Engineer: The target is the antitoxin SocA-like Panacea domain-containing protein from Enterococcus.

Target sequence: MHKPKDVAKWFVANTDVASGSQITPLKIQKLLYYAQAWYLAIYNEPLMDTEFEAWAHGPVVPEVYHGLSDFKYNPVSISAEYFSDAEEVSCEQEVDLLQQIMDIYGIYDGKYLEKLTHQEDPWIQTRGDLPPEARCNEVISREVMKDFYRNMQGE

Starting minibinder: MFEIEDLIEVAREYLAQGYDAEETARLALQYVKDNDLELEMWEMIDDEDQVERLTDVVERLLQ

Backbone model:
């Protein structure tokens, strides 16, 4: 299992800025979420040693939010101090999953991905009856994530 | 800590002055900037997105 910053750094390093792609703190959070959720769905184990909370703006890893907060809505630099102690993700199975996440979801900006998570059961169920803007730090169940995305695959 | 409920209270003050929902949202968010306040999570979205989202909240208050 990886720290969430290891995977976050991987996504920043593998975003092709020459093509006009940008990676913001919000987009990082959503890519981390889909990476964990699909890794659970496909391999039945977590990719990252972290939990995701059902914040108003979709699933969030609080540690990553705080580590990247100075960027706000701007593109994150690979040279950010937060990444200085990040470890490489080099396992072939893990990298293959991360590349697939980038291919499927990386074409969308963070705002689009947030709206997508708002329409999916893991976030919806964790929010319950809370208004959309309400603060919430409830943890999204890994079992609910695994089941939802496994069923979405339609295998 | 300045929370979404505090922002809503600021918005209510502008509504009481007669501003519509979008104008209220813009003024309340400007208040946050003018007072160097932090609204956790919302800085991850740009200014116009923040206005749009707060406008929706304010509209629900008016029902």
């Amino acid at each position: 299992m990886h720290k969430p910053k290891d995977v976050a750094k991987w996504f920043v390093a593998n975003t092709d800025v020459a093509s006009g792609s940008q990676i913001t703190p919000l987009k990082i959070q959503k890519l981390l979420y889909y990476a964990q959720a699909w890794y659970l769905a496909i391999y039945n184990e977590p990719l990252m040693d972290t939990e995701f909370e059902a914040w108003a703006h979709g699933p969030v890893v609080p540690e990553v939010y705080h580590g990247l907060s100075d960027f706000k809505y701007n593109p994150v630099s690979i040279s950010a101090e937060y990444f200085s102690d990040a470890e490489e993700v080099s396992c072939e199975q893990e990298v293959d999953l991360l590349q697939q996440i980038m291919d499927i979801y990386g074409i969308y900006d963070g705002k689009y991905l947030e709206k997508l998570t708002h329409q999916e059961d893991p976030w919806i169920q964790t929010r319950g009856d809370l208004p959309p803007e309400a603060r919430c730090n409830e943890v999204i169940s890994r079992e609910v994530m695994k089941d939802f995305y496994r069923n979405m695959q339609g295998e | 800590m300045f929370e979404i409920e505090d922002l809503i209270e600021v918005a209510r003050e502008y509504l009481a002055q007669g501003y519509d929902a979008e104008e209220t949202a813009r003024l309340a968010l400007q208040y946050v900037k003018d007072n160097d306040l932090e609204l956790e999570m919302w800085e991850m979205i740009d200014d116009e997105d923040q206005v749009e989202r707060l406008t929706d909240v304010v509209e629900r208050l008016l029902q």

Analyst: Every structure and binding outcome here comes from computation, not from experiment.

Engineer: What happens with R53Q and V57S in the binder?

Analyst: Computed binding goes down. Q53 keeps the hydrogen bond to target H57 but loses arginine's packing there and its salt bridge to target E114. S57 trades packing against target E133 for a hydrogen bond, which apparently does not compensate.

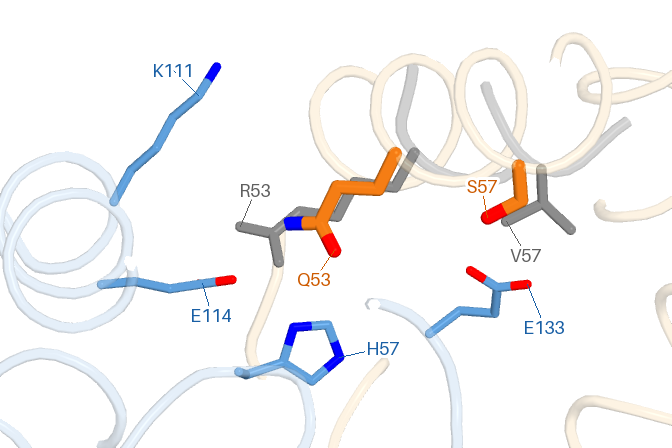
R53Q and V57S near target H57, E114 and E133, with old side chains gray, new ones orange and target residues blue. In every panel, a dashed line is a polar contact in that particular model; only those that persist from model to model count as bonds in the text.

Engineer: What about M44E, E52D and V57K?

Analyst: That mutant ranks far lower, with no reliable placement on the target. Binder loop residue M44 originally rests against target P25, L26 and Y65, a largely nonpolar patch that probably disfavors a carboxylate. The other mutations may add to the damage.

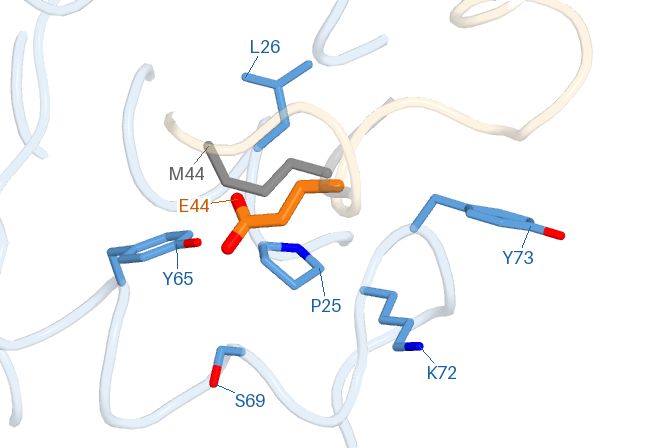
M44E beside target P25, L26 and Y65.

Engineer: And M41W, I45L and V57N?

Analyst: They are predicted to be harmful. In the incumbent, still the starting design, M41 lies against target W55 and H57, while I45 only grazes the surface. Tryptophan may be too bulky at 41, but the new arrangement is too uncertain to tell.

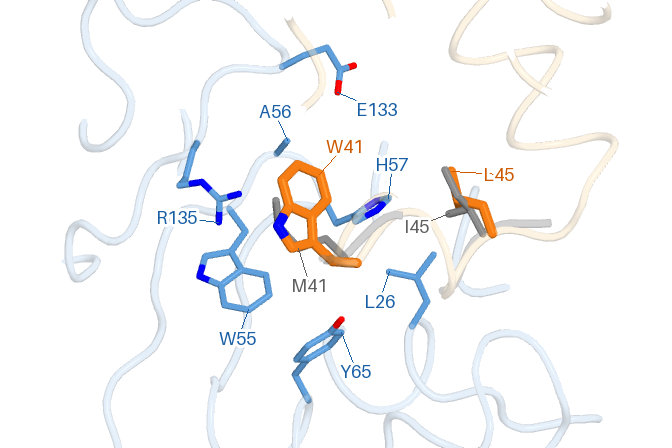
M41W and I45L among target L26, W55, H57 and Y65.

Engineer: How does E52K with R53V fare?

Analyst: It is expected to reduce affinity sharply. The original residues, in binder helix 3, form salt bridges with target K111 and E114 respectively. No dependable complex emerges, plausibly because one charge is reversed and the other removed.

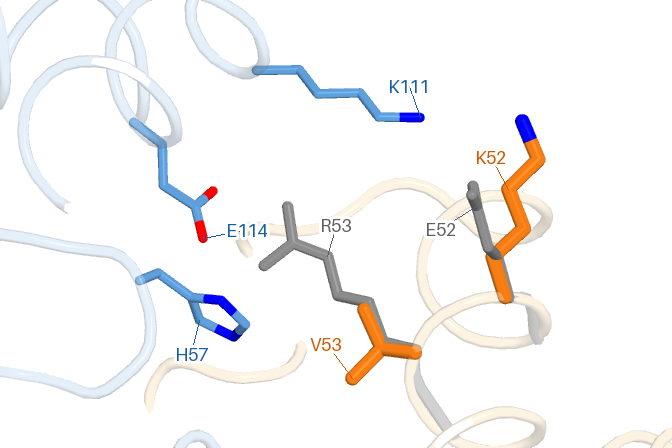
E52K and R53V, overlaid on the earlier design's pose, near target H57, K111 and E114.

Engineer: What do E40D and D49L do?

Analyst: The pair ranks lower. The shorter D40 keeps the salt bridge to target R135 but no longer reaches target Y65. L49 still touches target K111 but cannot pair with its charge, which may be part of the cost.

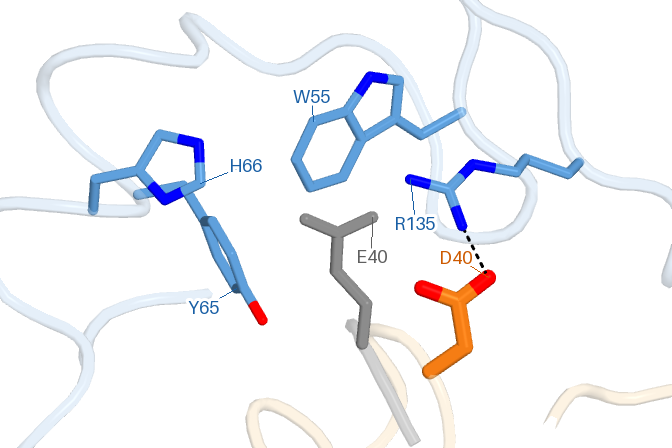
E40D with target Y65 and R135.

Engineer: Suppose the mutations are M1F, E43Y and R53A.

Analyst: They are computed to be unfavorable. Y43 lies along target Y65, S69 and K72, but the hydrogen bonds to target Y65 and the Y73 backbone disappear. A53 gives up target H57 and E114, and F1 makes no lasting contact. Lost polar interactions are a likely cause.

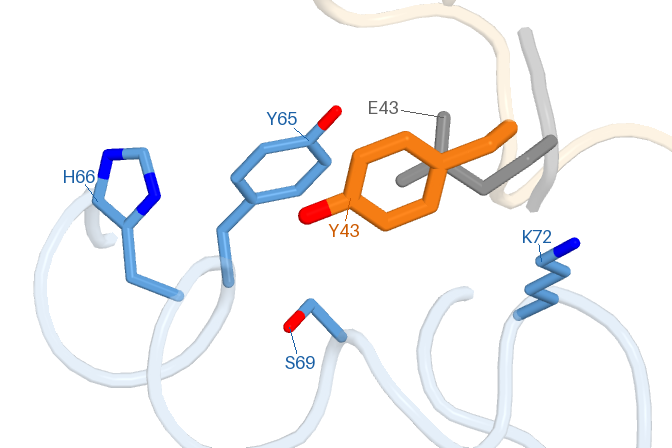
E43Y next to target Y65, S69 and K72.

Engineer: How about E43D with D49K?

Analyst: Computed binding goes down steeply, and the binder's position is unresolved. D49K puts a positive charge where an acid paired with target K111, so repulsion is plausible. D43 may also fall short of target Y65, though its share is unknown.

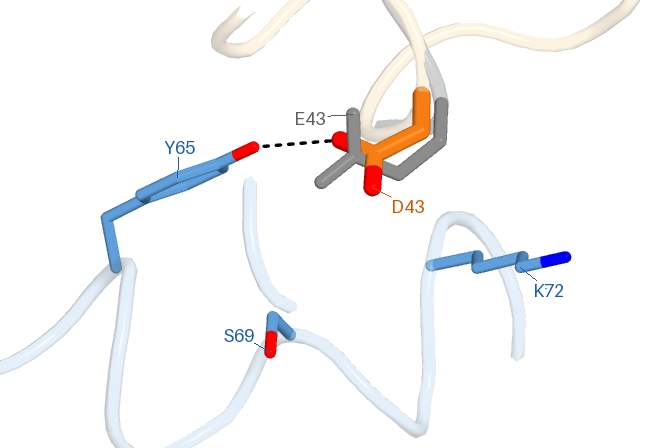
E43D near target Y65, S69 and K72.

Engineer: And I4Q with M44Q?

Analyst: This mutant is predicted to be very harmful, with no trustworthy geometry to inspect. Binder I4 originally leans on target E133, and M44 on the nonpolar patch. Glutamine is uncharged and about methionine's length, so polarity alone may be a problem at 44, though I4Q could contribute.

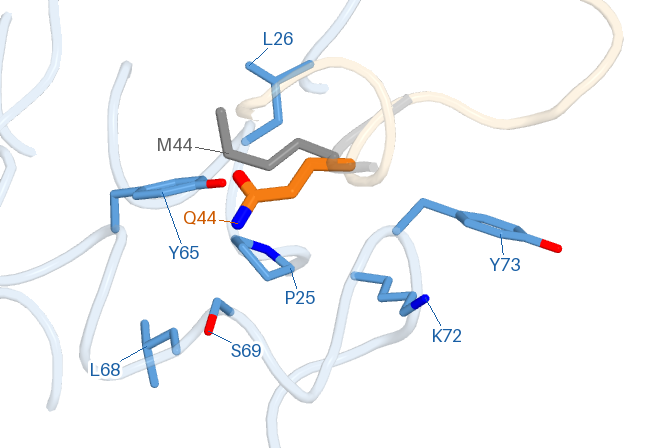
M44Q beside target P25, L26 and Y65.

Engineer: What comes of I4S and E52K?

Analyst: They are expected to reduce affinity. S4 swaps packing on target E133 for a hydrogen bond to its backbone. K52 sits close to target K111, replacing a salt bridge with like charges, which seems the likelier liability.

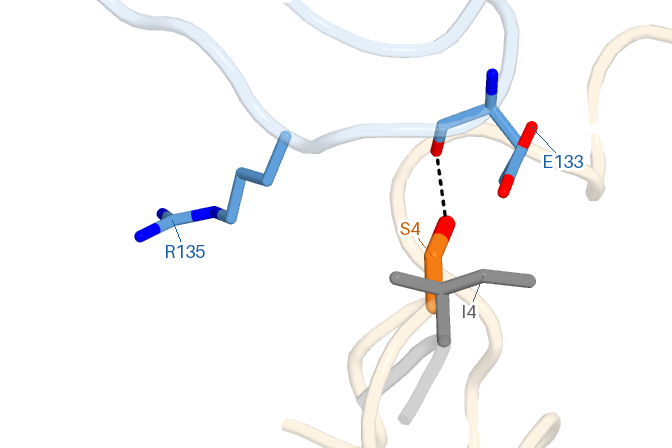
I4S with target E133 and R135.

Engineer: Where do W42Q and R60H rank?

Analyst: Far lower, without a convincing bound arrangement. In the incumbent, W42 contacts target H57, while R60 touches target P132 and pairs with target E133. Glutamine lacks the aromatic surface, and histidine is shorter and mostly neutral, so either loss could matter.

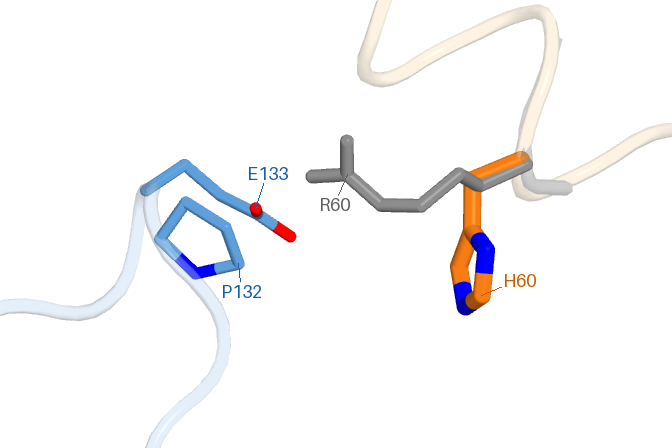
R60H, overlaid on the earlier design's pose, near target P132 and E133.

Engineer: What about I4V and M41Q?

Analyst: Computed binding goes up greatly, and this mutant becomes the incumbent. V4 still meets target E133. Q41 retains the contact with target W55 and the backbone hydrogen bond to target Y65, but leaves target H57, which binder M44 and I45 now touch. The loop may settle better, although the contacts neither fully explain so large a gain nor separate the mutations.

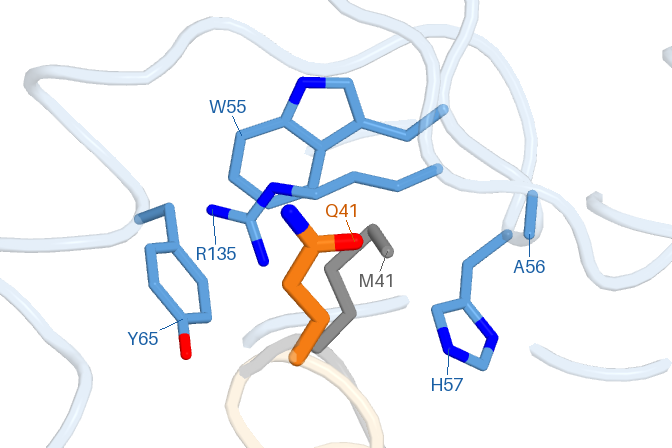
M41Q among target W55, H57 and Y65.

Engineer: On that background, what do E40D and R53F do?

Analyst: They are predicted to be harmless but no better, so the incumbent stays. D40 again keeps target R135 and loses target Y65. F53 exchanges polar bonds to target H57 and E114 for packing against H57 and E133. The ring may compensate, suggesting that this salt bridge is replaceable.

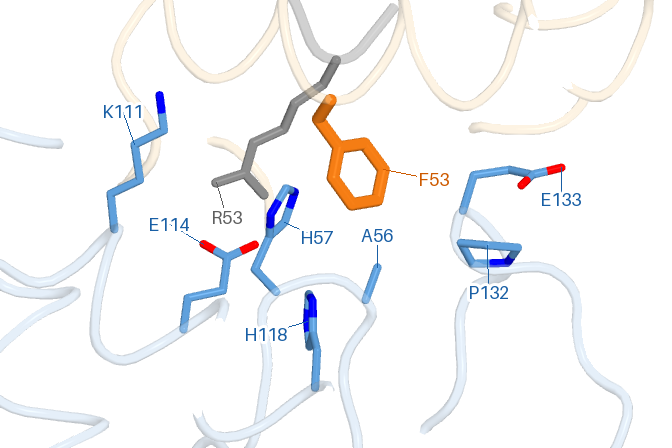
R53F near target H57, E114 and E133.

Engineer: And Q41L, I45H and R53H?

Analyst: Together they are computed to be strongly unfavorable. L41 touches target W55, H57 and V60, and H45 gains a hydrogen bond to target E114. However, H53 loses arginine's polar bonds, binder W42 leaves target H57, and binder E43 loses contacts with target K72 and Y73. The local gains may come at the expense of the loop's overall fit.

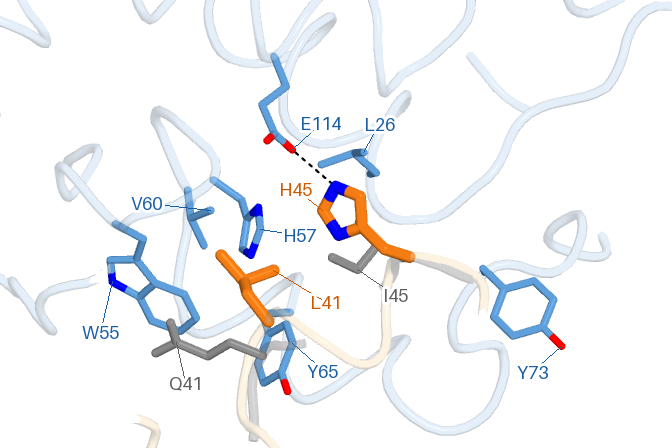
Q41L and I45H with target W55, H57, V60 and E114.

Engineer: How do V4K, M44W and D46M fare?

Analyst: That mutant ranks much lower and cannot be placed with confidence. Incumbent M44 fits among target L26, W55, H57 and Y65, where tryptophan may be too large. The contacts of binder V4 with target E133 and binder D46 with target Y73 could also suffer.

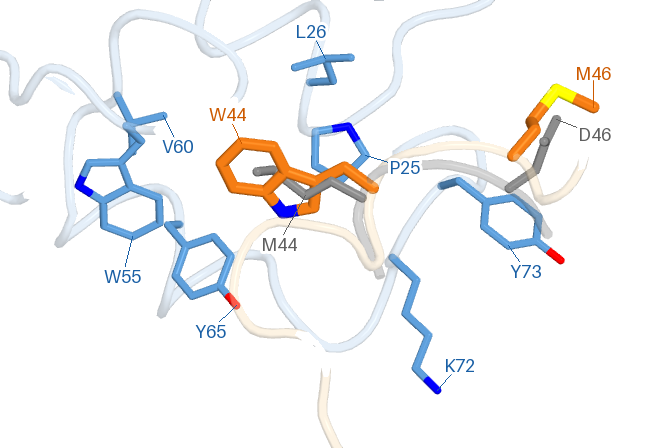
M44W and D46M near target L26, W55, Y65 and Y73.

Engineer: What happens with E3D, E43G and D47P?

Analyst: They are predicted to be helpful, and all are carried forward. P47, in helix 3, rests on target Y73, whereas aspartate had no stable partner. G43 sheds the side-chain contacts but hydrogen-bonds to target Y65 through its backbone, and D3 loses the salt bridge to target R135. Flexible glycine and rigid proline may together suit the loop's bound shape.

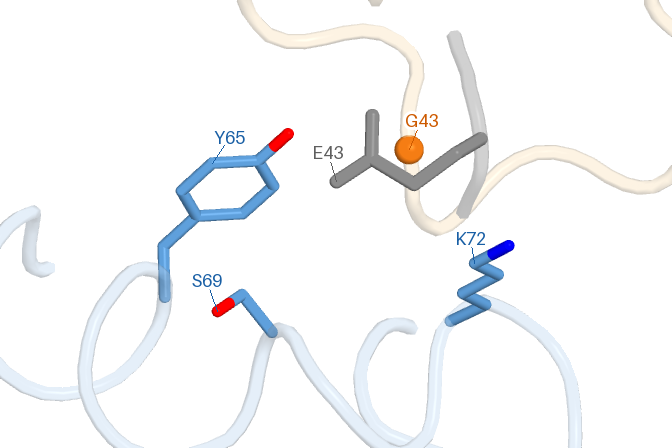
E43G beside target Y65, S69 and K72.

Engineer: And I8K, V57A and L62Q?

Analyst: These are expected to enhance affinity, giving a new incumbent. In helix 1, I8 only brushed target E133, while K8 forms a salt bridge with it. A57 preserves the packing on that same glutamate, and position 62 makes no steady contact before or after. The added charge pair is a plausible cause, though it is not isolated.

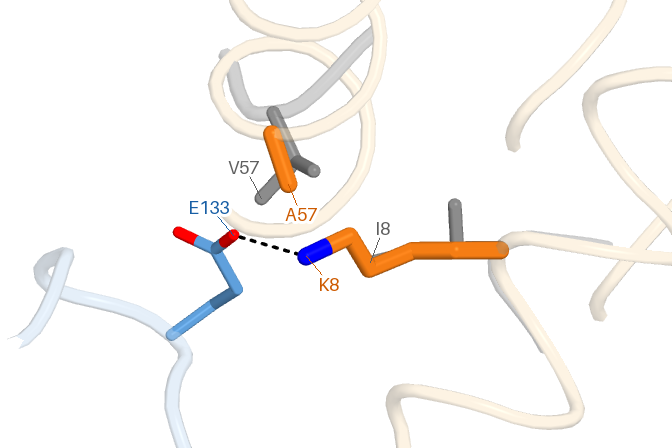
V57A and I8K around target E133.

Engineer: Which design is best overall?

Analyst: This incumbent, whose predicted binding ranks far higher than the start's, with a confidently modelled interface. It carries E3D, I4V, I8K, M41Q, E43G, D47P, V57A and L62Q.

Its sequence: MFDVEDLKEVAREYLAQGYDAEETARLALQYVKDNDLELEQWGMIDPEDQVERLTDAVERLQQ

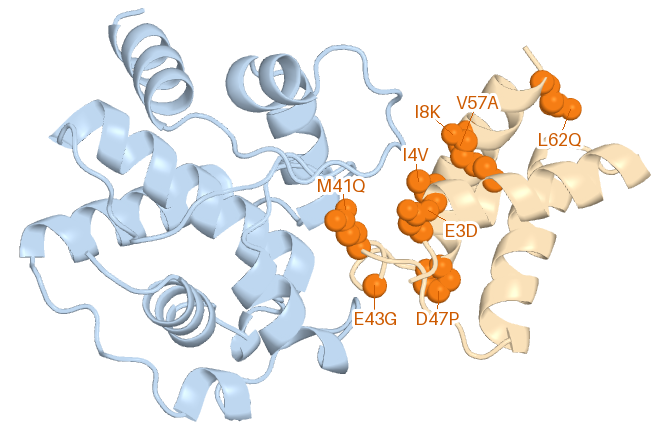
The whole final complex, with the target pale blue, the binder pale orange and side chains that differ from the start as orange spheres.

Engineer: So what does this target want from a binder?

Analyst: The predictions favor a close-fitting loop flanked by complementary charges, although the mutations come in groups, so each preference is an inference. In the loop, they favor flexible, nonpolar M44 against target P25, L26 and Y65, with W42 and I45 against target H57. Q41 rests on target W55 and hydrogen-bonds to target N137. Glycine suffices at 43, while D46 and P47 cover target Y73.

Around that, they favor acids at binder 49 and 52 for target K111, and at 40 for target R135. Target E133 is met by positive K8 and R60 and by small, nonpolar V4 and A57. Arginine at 53 serves target H57 and E114, with phenylalanine apparently tolerated.

The changes to avoid, on these predictions, are polar or very bulky residues at 44, positive charges facing target K111, and replacing binder W42 and R60 together. Extra contacts at one position are also a doubtful bargain when the rest of the loop loses its own.